Side-chain choices in a minibinder against HU-beta

The target is the bacterial DNA-binding protein HU-beta: MNKSHLIRAVSEKTDISKIKAGFVIDAITDAVTQSLASGDDVKITGFGTFEVKTRAERPGRNPKTGEAMTIPAARVPAFRAGKGLKEAVR

The starting design is a 66-residue helical minibinder: MSKKEELEYDAAILAMGMEIFSELAKEAREKGDKEEAEKFLRAKEVFRDFMLADIKALEEEIEKEQ

Here is the predicted structure of the unmutated complex.
Amino acid sequence: MNKSHLIRAVSEKTDISKIKAGFVIDAITDAVTQSLASGDDVKITGFGTFEVKTRAERPGRNPKTGEAMTIPAARVPAFRAGKGLKEAVR
Amino acid sequence: MSKKEELEYDAAILAMGMEIFSELAKEAREKGDKEEAEKFLRAKEVFRDFMLADIKALEEEIEKEQ
């Protein structure tokens, strides 16, 4: 997705100015980024849930040396489709 | 970022936008501003169209892995 293309499409369909559409899209992007950073879900009724799954920090081994090490925690985005979305894309 | 991860992130942005536009349309209707509500519903439809295209592309990426 290209931000400029999204701004233009919204402006053309709604008669909202490109400047105002840009502010709204930036606010949405910031909200999603903040939710994913805090580990909160983004739930869309009828479509599915966007969630951040956290892989916990865990003990492991350095594959080169065999020495004990800590595998750092990581955050990965995931989408879980709802029943309504599966029907819509068939 | 992988192509799959890009599509998932883009879909999350679009999905959040759809919820926000639904709430804004609801608020406009409660105030009696039907023209404003219709503008928000049109914006929601734009986001929906992009999101469905992203989901279709995501399904194609998953099928390549099989």

The target site is mostly hydrophobic. Its helices supply residues such as Leu6, Val10, Ile28, Val32, Leu85 and Val89, and its strands add Val42, Ile44, Phe47, Phe50 and Phe79, with Met1 and Thr45 in loops. All the structures and binding outcomes here come from computation, and none has been measured.

The first mutant changes binder Glu6 to Leu, Asp10 to Leu, Met16 to Thr and Ile55 to Val. With these applied, the hold on the target is predicted to weaken. Position 55 lies in helix 2 and the others in helix 1. Neither design can be placed reliably on the target, so contacts cannot explain the result. The start remains the incumbent, meaning the best design so far and the base for the next mutant.

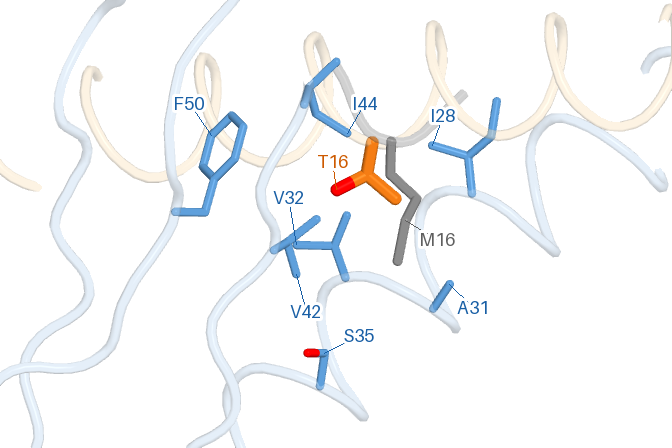
Binder Met16 to Thr, with the old side chain gray, the new one orange, and target residues including Ile28, Val32 and Ile44 blue. Throughout, dashed lines are the polar contacts of just the one model drawn; the description keeps to bonds found in a majority of the models.

Next come binder Tyr9 to Leu and Ala15 to Glu in helix 1, with Glu36 to Leu and Ile62 to Leu in helix 2. Predicted binding is worse than the incumbent's. The placement is still too uncertain to suggest why, and the set is dropped.

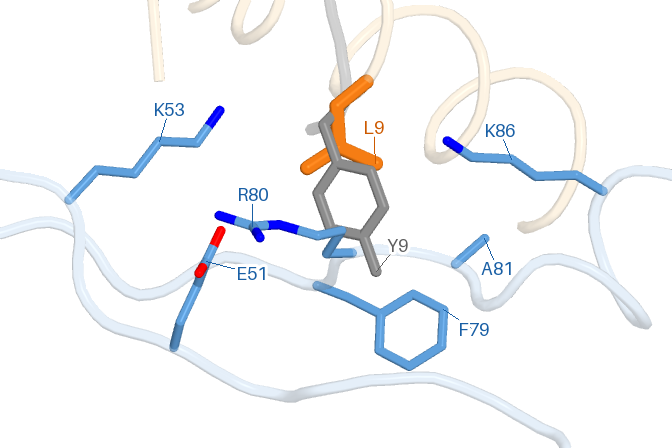
Binder Tyr9 to Leu, with the old binder laid onto the new pose and target Lys53, Phe79 and Arg80 among the residues drawn.

Under the single substitution Ala12 to Gly in binder helix 1, computed affinity moves upward. The binder now has a credible pose, in which Gly12 just grazes target Val32 and Phe50. Glycine usually costs helix stability, so the likely compensation is that losing the methyl group lets the helix sit closer to the target. This mutant becomes the incumbent.

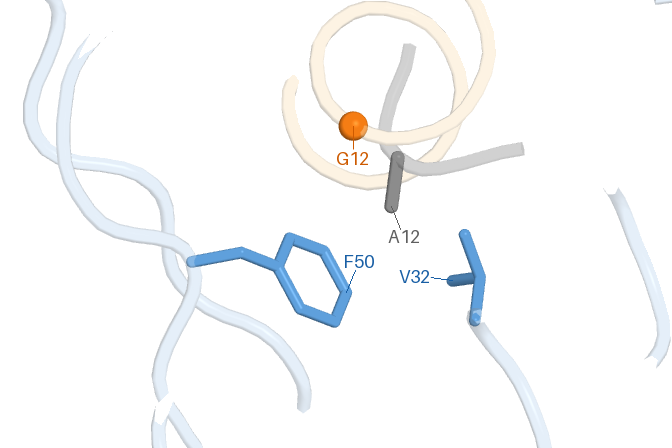
Binder Ala12 to Gly, shown with target Val32 and Phe50.

When Tyr9 to Trp and Met16 to Phe are applied in binder helix 1, modelled binding strengthens greatly. Tyr9 lies against target Val32 and Leu36, whereas Trp9 spans target Val32, Phe50, Pro77 and Ala78. Phe16 keeps the methionine's contacts with target Ile28, Val32, Val42 and Ile44, giving up Ala31. The pose also shifts, bringing binder Ala11 onto target Phe47 and binder Leu14 onto target Met1. The larger rings plausibly fill this hydrophobic surface better, though neither can be credited alone. Both are carried forward.

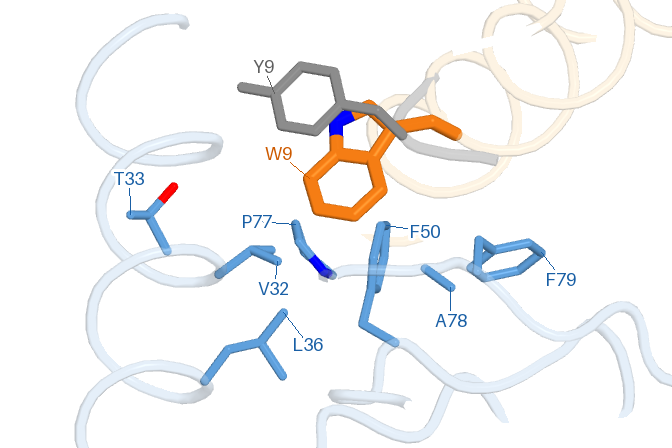
Binder Tyr9 to Trp among target Val32, Leu36, Phe50, Pro77 and Ala78.

After Phe50 to Val and Glu59 to Phe in binder helix 2, predicted binding is far worse than the incumbent's. Binder Phe50 covers target His5, Leu6 and Ala9, while valine meets only target Met1. Phe59 retains target Val89 and adds Lys86. Uncovering that helical patch is a likely cost, but the two effects are not separated, and neither substitution is kept.

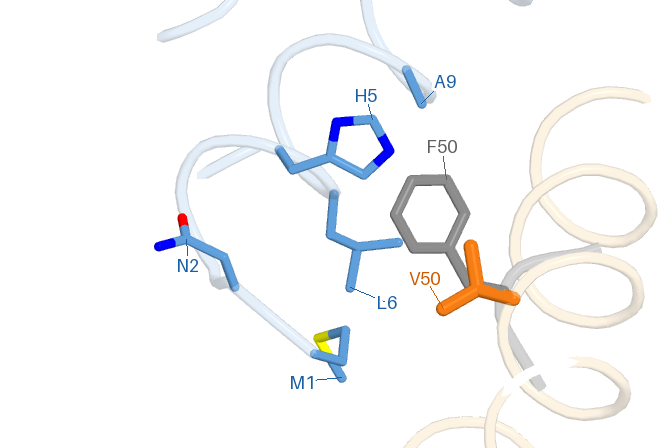
Binder Phe50 to Val beside target Met1, His5, Leu6 and Ala9.

With binder Trp9 to Leu and Glu59 to Val, expected affinity falls sharply. Leu9 reaches target Phe50, Ala78 and Phe79 but loses Val32 and Pro77, while binder position 59 meets target Val89 either way. That suggests leucine is too small to replace the indole, although Val59 may contribute. The incumbent stands.

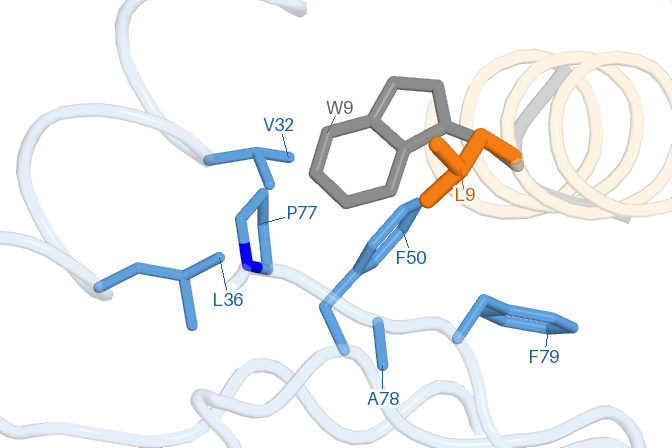
Binder Trp9 to Leu, with target Val32, Phe50, Pro77, Ala78 and Phe79.

When binder Ala15 to Val and Phe50 to Glu are applied, the interaction is predicted to weaken. Val15 touches target Ile44 and Phe47, as alanine does. Glu50 hydrogen-bonds to target His5 and still meets Leu6, but leaves Ala9. Binder Phe16 and Glu19 both lose target Ile44, so valine may crowd its neighbours, or the new hydrogen bond may not repay the lost ring. The pair is discarded.

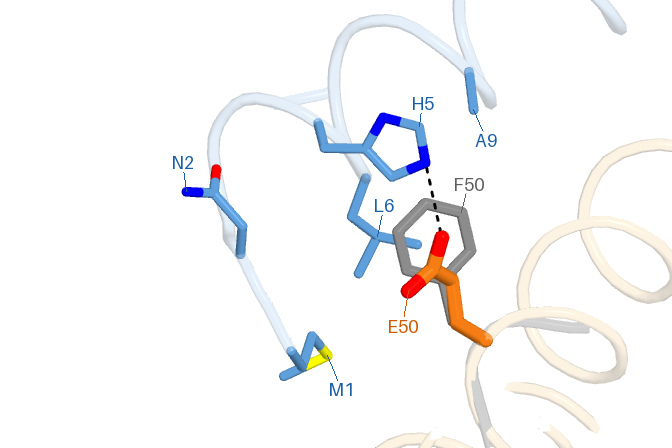
Binder Phe50 to Glu near target His5, Leu6 and Ala9.

For the mutant with binder Phe16 to Trp and Phe50 to Leu, computed binding is much poorer than the incumbent's. Trp16 has the same target partners as the phenylalanine, but Leu50 trades target His5, Leu6 and Ala9 for Met1. Binder Asp10 also loses its hydrogen bond to the target Met1 backbone. A new salt bridge from binder Glu36 to target Lys20 apparently cannot compensate, and both phenylalanines stay.

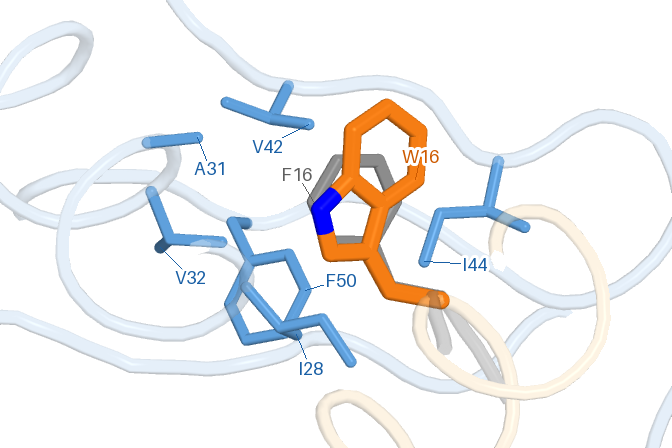
Binder Phe16 to Trp among target Ile28, Val32, Val42 and Ile44.

Under binder Glu6 to Gln, Ile13 to Leu, Phe47 to Ile and Lys56 to Glu, predicted affinity drops steeply. Binder Phe47, in helix 2, nestles among target Leu6, Val10, Ile25 and Ile28, whereas isoleucine only brushes Leu6 and Val10. Leu13 keeps target Phe50 but loses Thr29 and Val32, and binder positions 6 and 56 have little or no contact. The missing ring is the leading suspect, and the incumbent is unchanged.

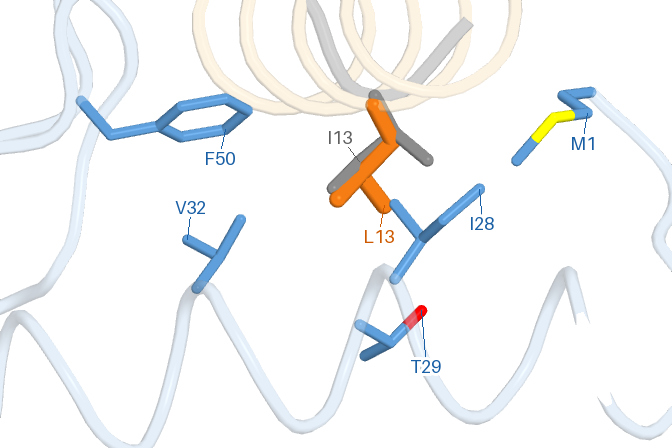
Binder Ile13 to Leu, shown with target Thr29, Val32 and Phe50.

Applying binder Phe16 to Leu and Glu59 to Met is expected to weaken binding greatly. Leu16 holds target Ile28 and Ile44 but no longer reaches Val32 or Val42, and Met59 only skims target Val89. Packing thins at both positions, so either could be responsible. Neither is retained.

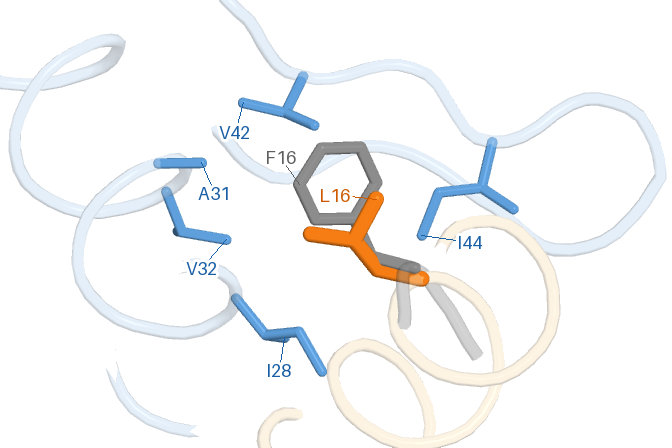
Binder Phe16 to Leu beside target Ile28, Val32, Val42 and Ile44.

After binder Lys4 to Arg, Ile13 to Leu, Glu19 to Arg and Met51 to Leu, modelled binding is better than the incumbent's. Arg19, in helix 1, keeps the glutamate's contact with target Ile44 and adds a hydrogen bond to the target Thr45 backbone. Leu13 rests on target Val32 and Phe50, losing Thr29, Leu51 takes over the contact with target Phe47, and position 4 has no steady partner. Arginine's long stem and hydrogen-donating tip offer a plausible explanation, but its effect is not isolated. All four enter the new incumbent.

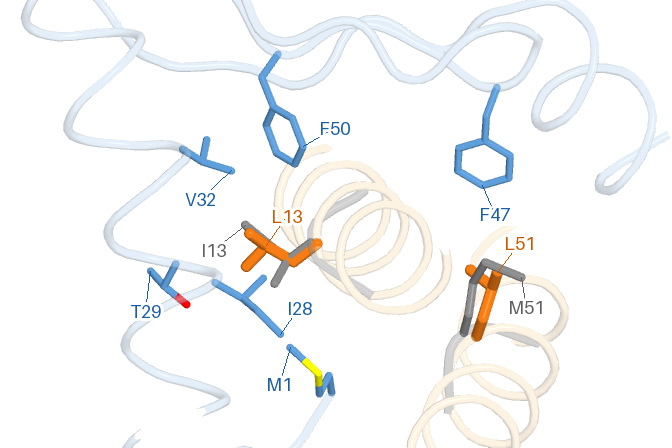
Binder Ile13 to Leu and Met51 to Leu, with target Thr29, Val32, Phe47 and Phe50.

Under Gly17 to Leu in binder helix 1, computed affinity moves far downward. Gly17 lies just within reach of target Ile28, and with leucine the binder can no longer be placed reliably. There is probably no room for a bulky side chain here, so glycine stays.

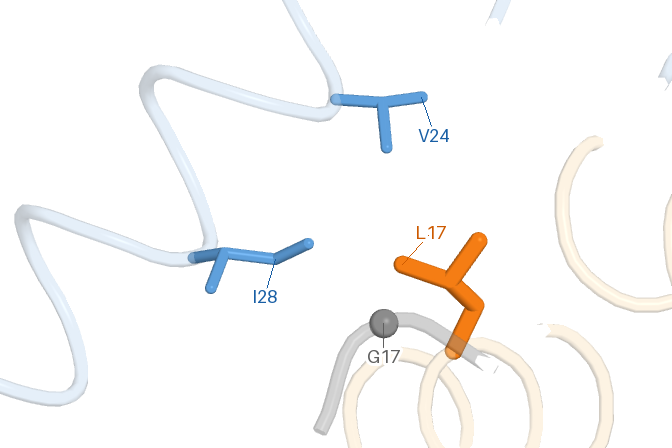
Binder Gly17 to Leu near target Val24 and Ile28.

When binder Phe16 to Thr is applied alone, binding is predicted to weaken. Threonine retains target Ile28 and Ile44 but loses Val32 and Val42, and new contacts between binder helix 2 and target Val89 do not make up the difference. A small, polar side chain seems to leave this hydrophobic patch underfilled. The incumbent keeps Phe16.

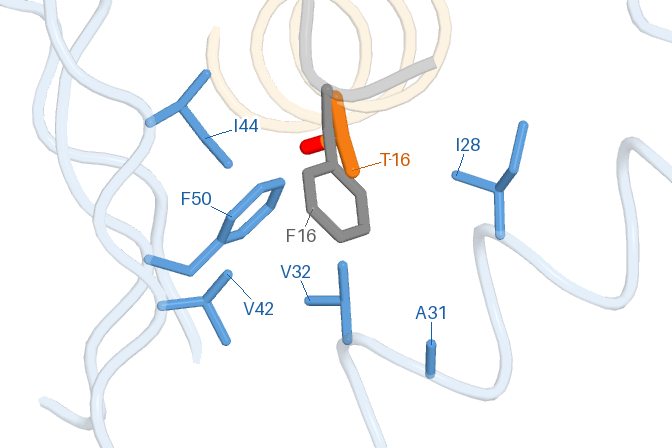
Binder Phe16 to Thr among target Ile28, Val32, Val42 and Ile44.

With Ala11 to Tyr in binder helix 1, expected binding is far worse than the incumbent's. Alanine sits against target Phe47, while tyrosine reaches target Leu85 and Val89 instead. Binder Asp10 loses target Met1, hydrogen bond included, and binder Trp9 loses target Leu36. The ring appears to win its contacts by unsettling its neighbours, and it is not kept.

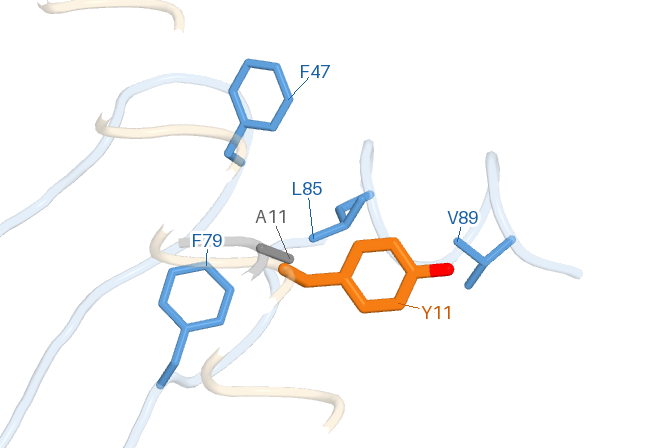
Binder Ala11 to Tyr, with target Phe47, Phe79, Leu85 and Val89.

Under binder Arg19 to Leu and Phe50 to Leu, predicted affinity falls a long way. Leu19 has no steady contact, forfeiting both target Ile44 and the hydrogen bond to target Thr45. Leu50 only grazes target His5, Leu6 and Ala9, which the ring covers. Hydrophobicity without enough reach seems a poor exchange, though the blame cannot be divided. The incumbent holds.

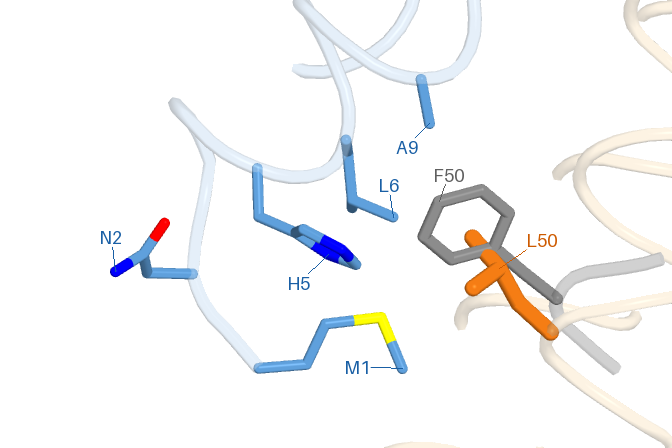
Binder Phe50 to Leu beside target His5, Leu6 and Ala9.

When binder Arg19 to Val, Lys31 to Arg, Phe47 to Thr and Lys56 to Glu are applied, the modelled interaction weakens severely. Val19 meets target Phe47 in place of Ile44 and Thr45. Thr47 loses target Ile25 and Ile28 and scarcely reaches Leu6 and Val10. Binder positions 31 and 56 have no steady partners, so the two shortened side chains are the likelier causes. The set is dropped.

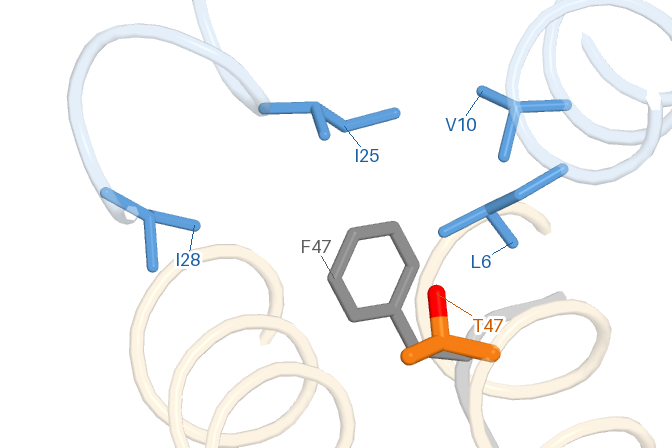
Binder Phe47 to Thr among target Leu6, Val10, Ile25 and Ile28.

After binder Gly12 to Ala, predicted binding is far worse than the incumbent's. Glycine lightly touches target Ile44, Phe47, Phe50 and Phe79, and alanine presses against those phenylalanines. However, binder Trp9 loses target Val32 and Leu36, and binder Ala15 loses target Ile44. The methyl group probably acts as a wedge, which fits the earlier gain on removing it. Gly12 stays.

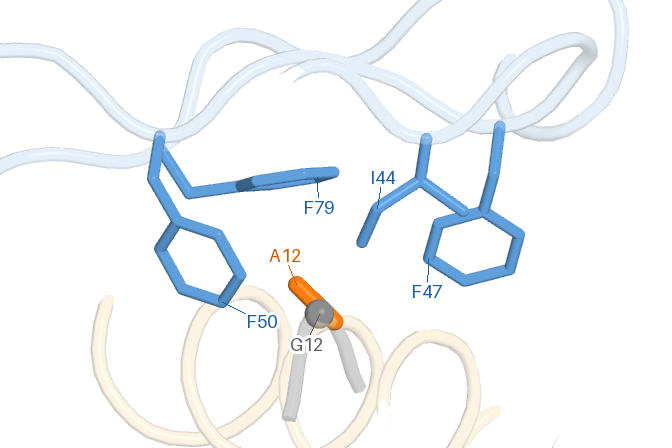
Binder Gly12 to Ala, with target Ile44, Phe47, Phe50 and Phe79.

The best design overall carries Lys4 to Arg, Tyr9 to Trp, Ala12 to Gly, Ile13 to Leu, Met16 to Phe, Glu19 to Arg and Met51 to Leu. It is predicted to bind far better than the start, with a confidently modelled interface.

Its sequence is: MSKREELEWDAGLLAFGMRIFSELAKEAREKGDKEEAEKFLRAKEVFRDFLLADIKALEEEIEKEQ

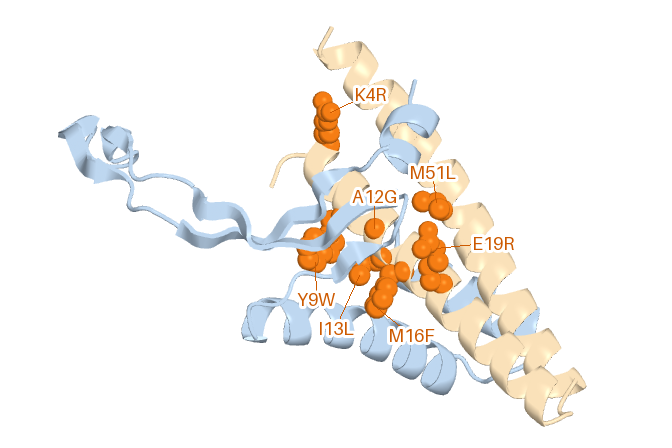
The whole final complex, with the target pale blue, the binder pale orange and the side chains that differ from the start as orange spheres.

Against HU-beta, the predictions favor a first helix that sets large aromatics beside very small residues. Binder Trp9 spans the target surface around Val32, Phe50 and Pro77, and binder Phe16 bridges target Ile28, Val32, Val42 and Ile44. Binder Ala11, Gly12 and Gly17 are best left small, since enlarging any one alone sharply lowers predicted affinity. Binder Leu13 and Leu14 add aliphatic packing, while Asp10 and Arg19 supply hydrogen bonds to the target backbone at Met1 and Thr45.

On the second helix, the predictions favor rings at binder Phe47 and Phe50, both near target Leu6, with binder Ile55, Leu58, Glu59 and Ile62 lining the target stretch from Leu85 to Val89. Every mutant replacing binder Phe47, Phe50 or Glu59 fares worse in the models, though always alongside other substitutions. The main things to avoid are shrinking the aromatic anchors, shortening Arg19 to an aliphatic residue, and adding bulk where the first helix lies close to the target.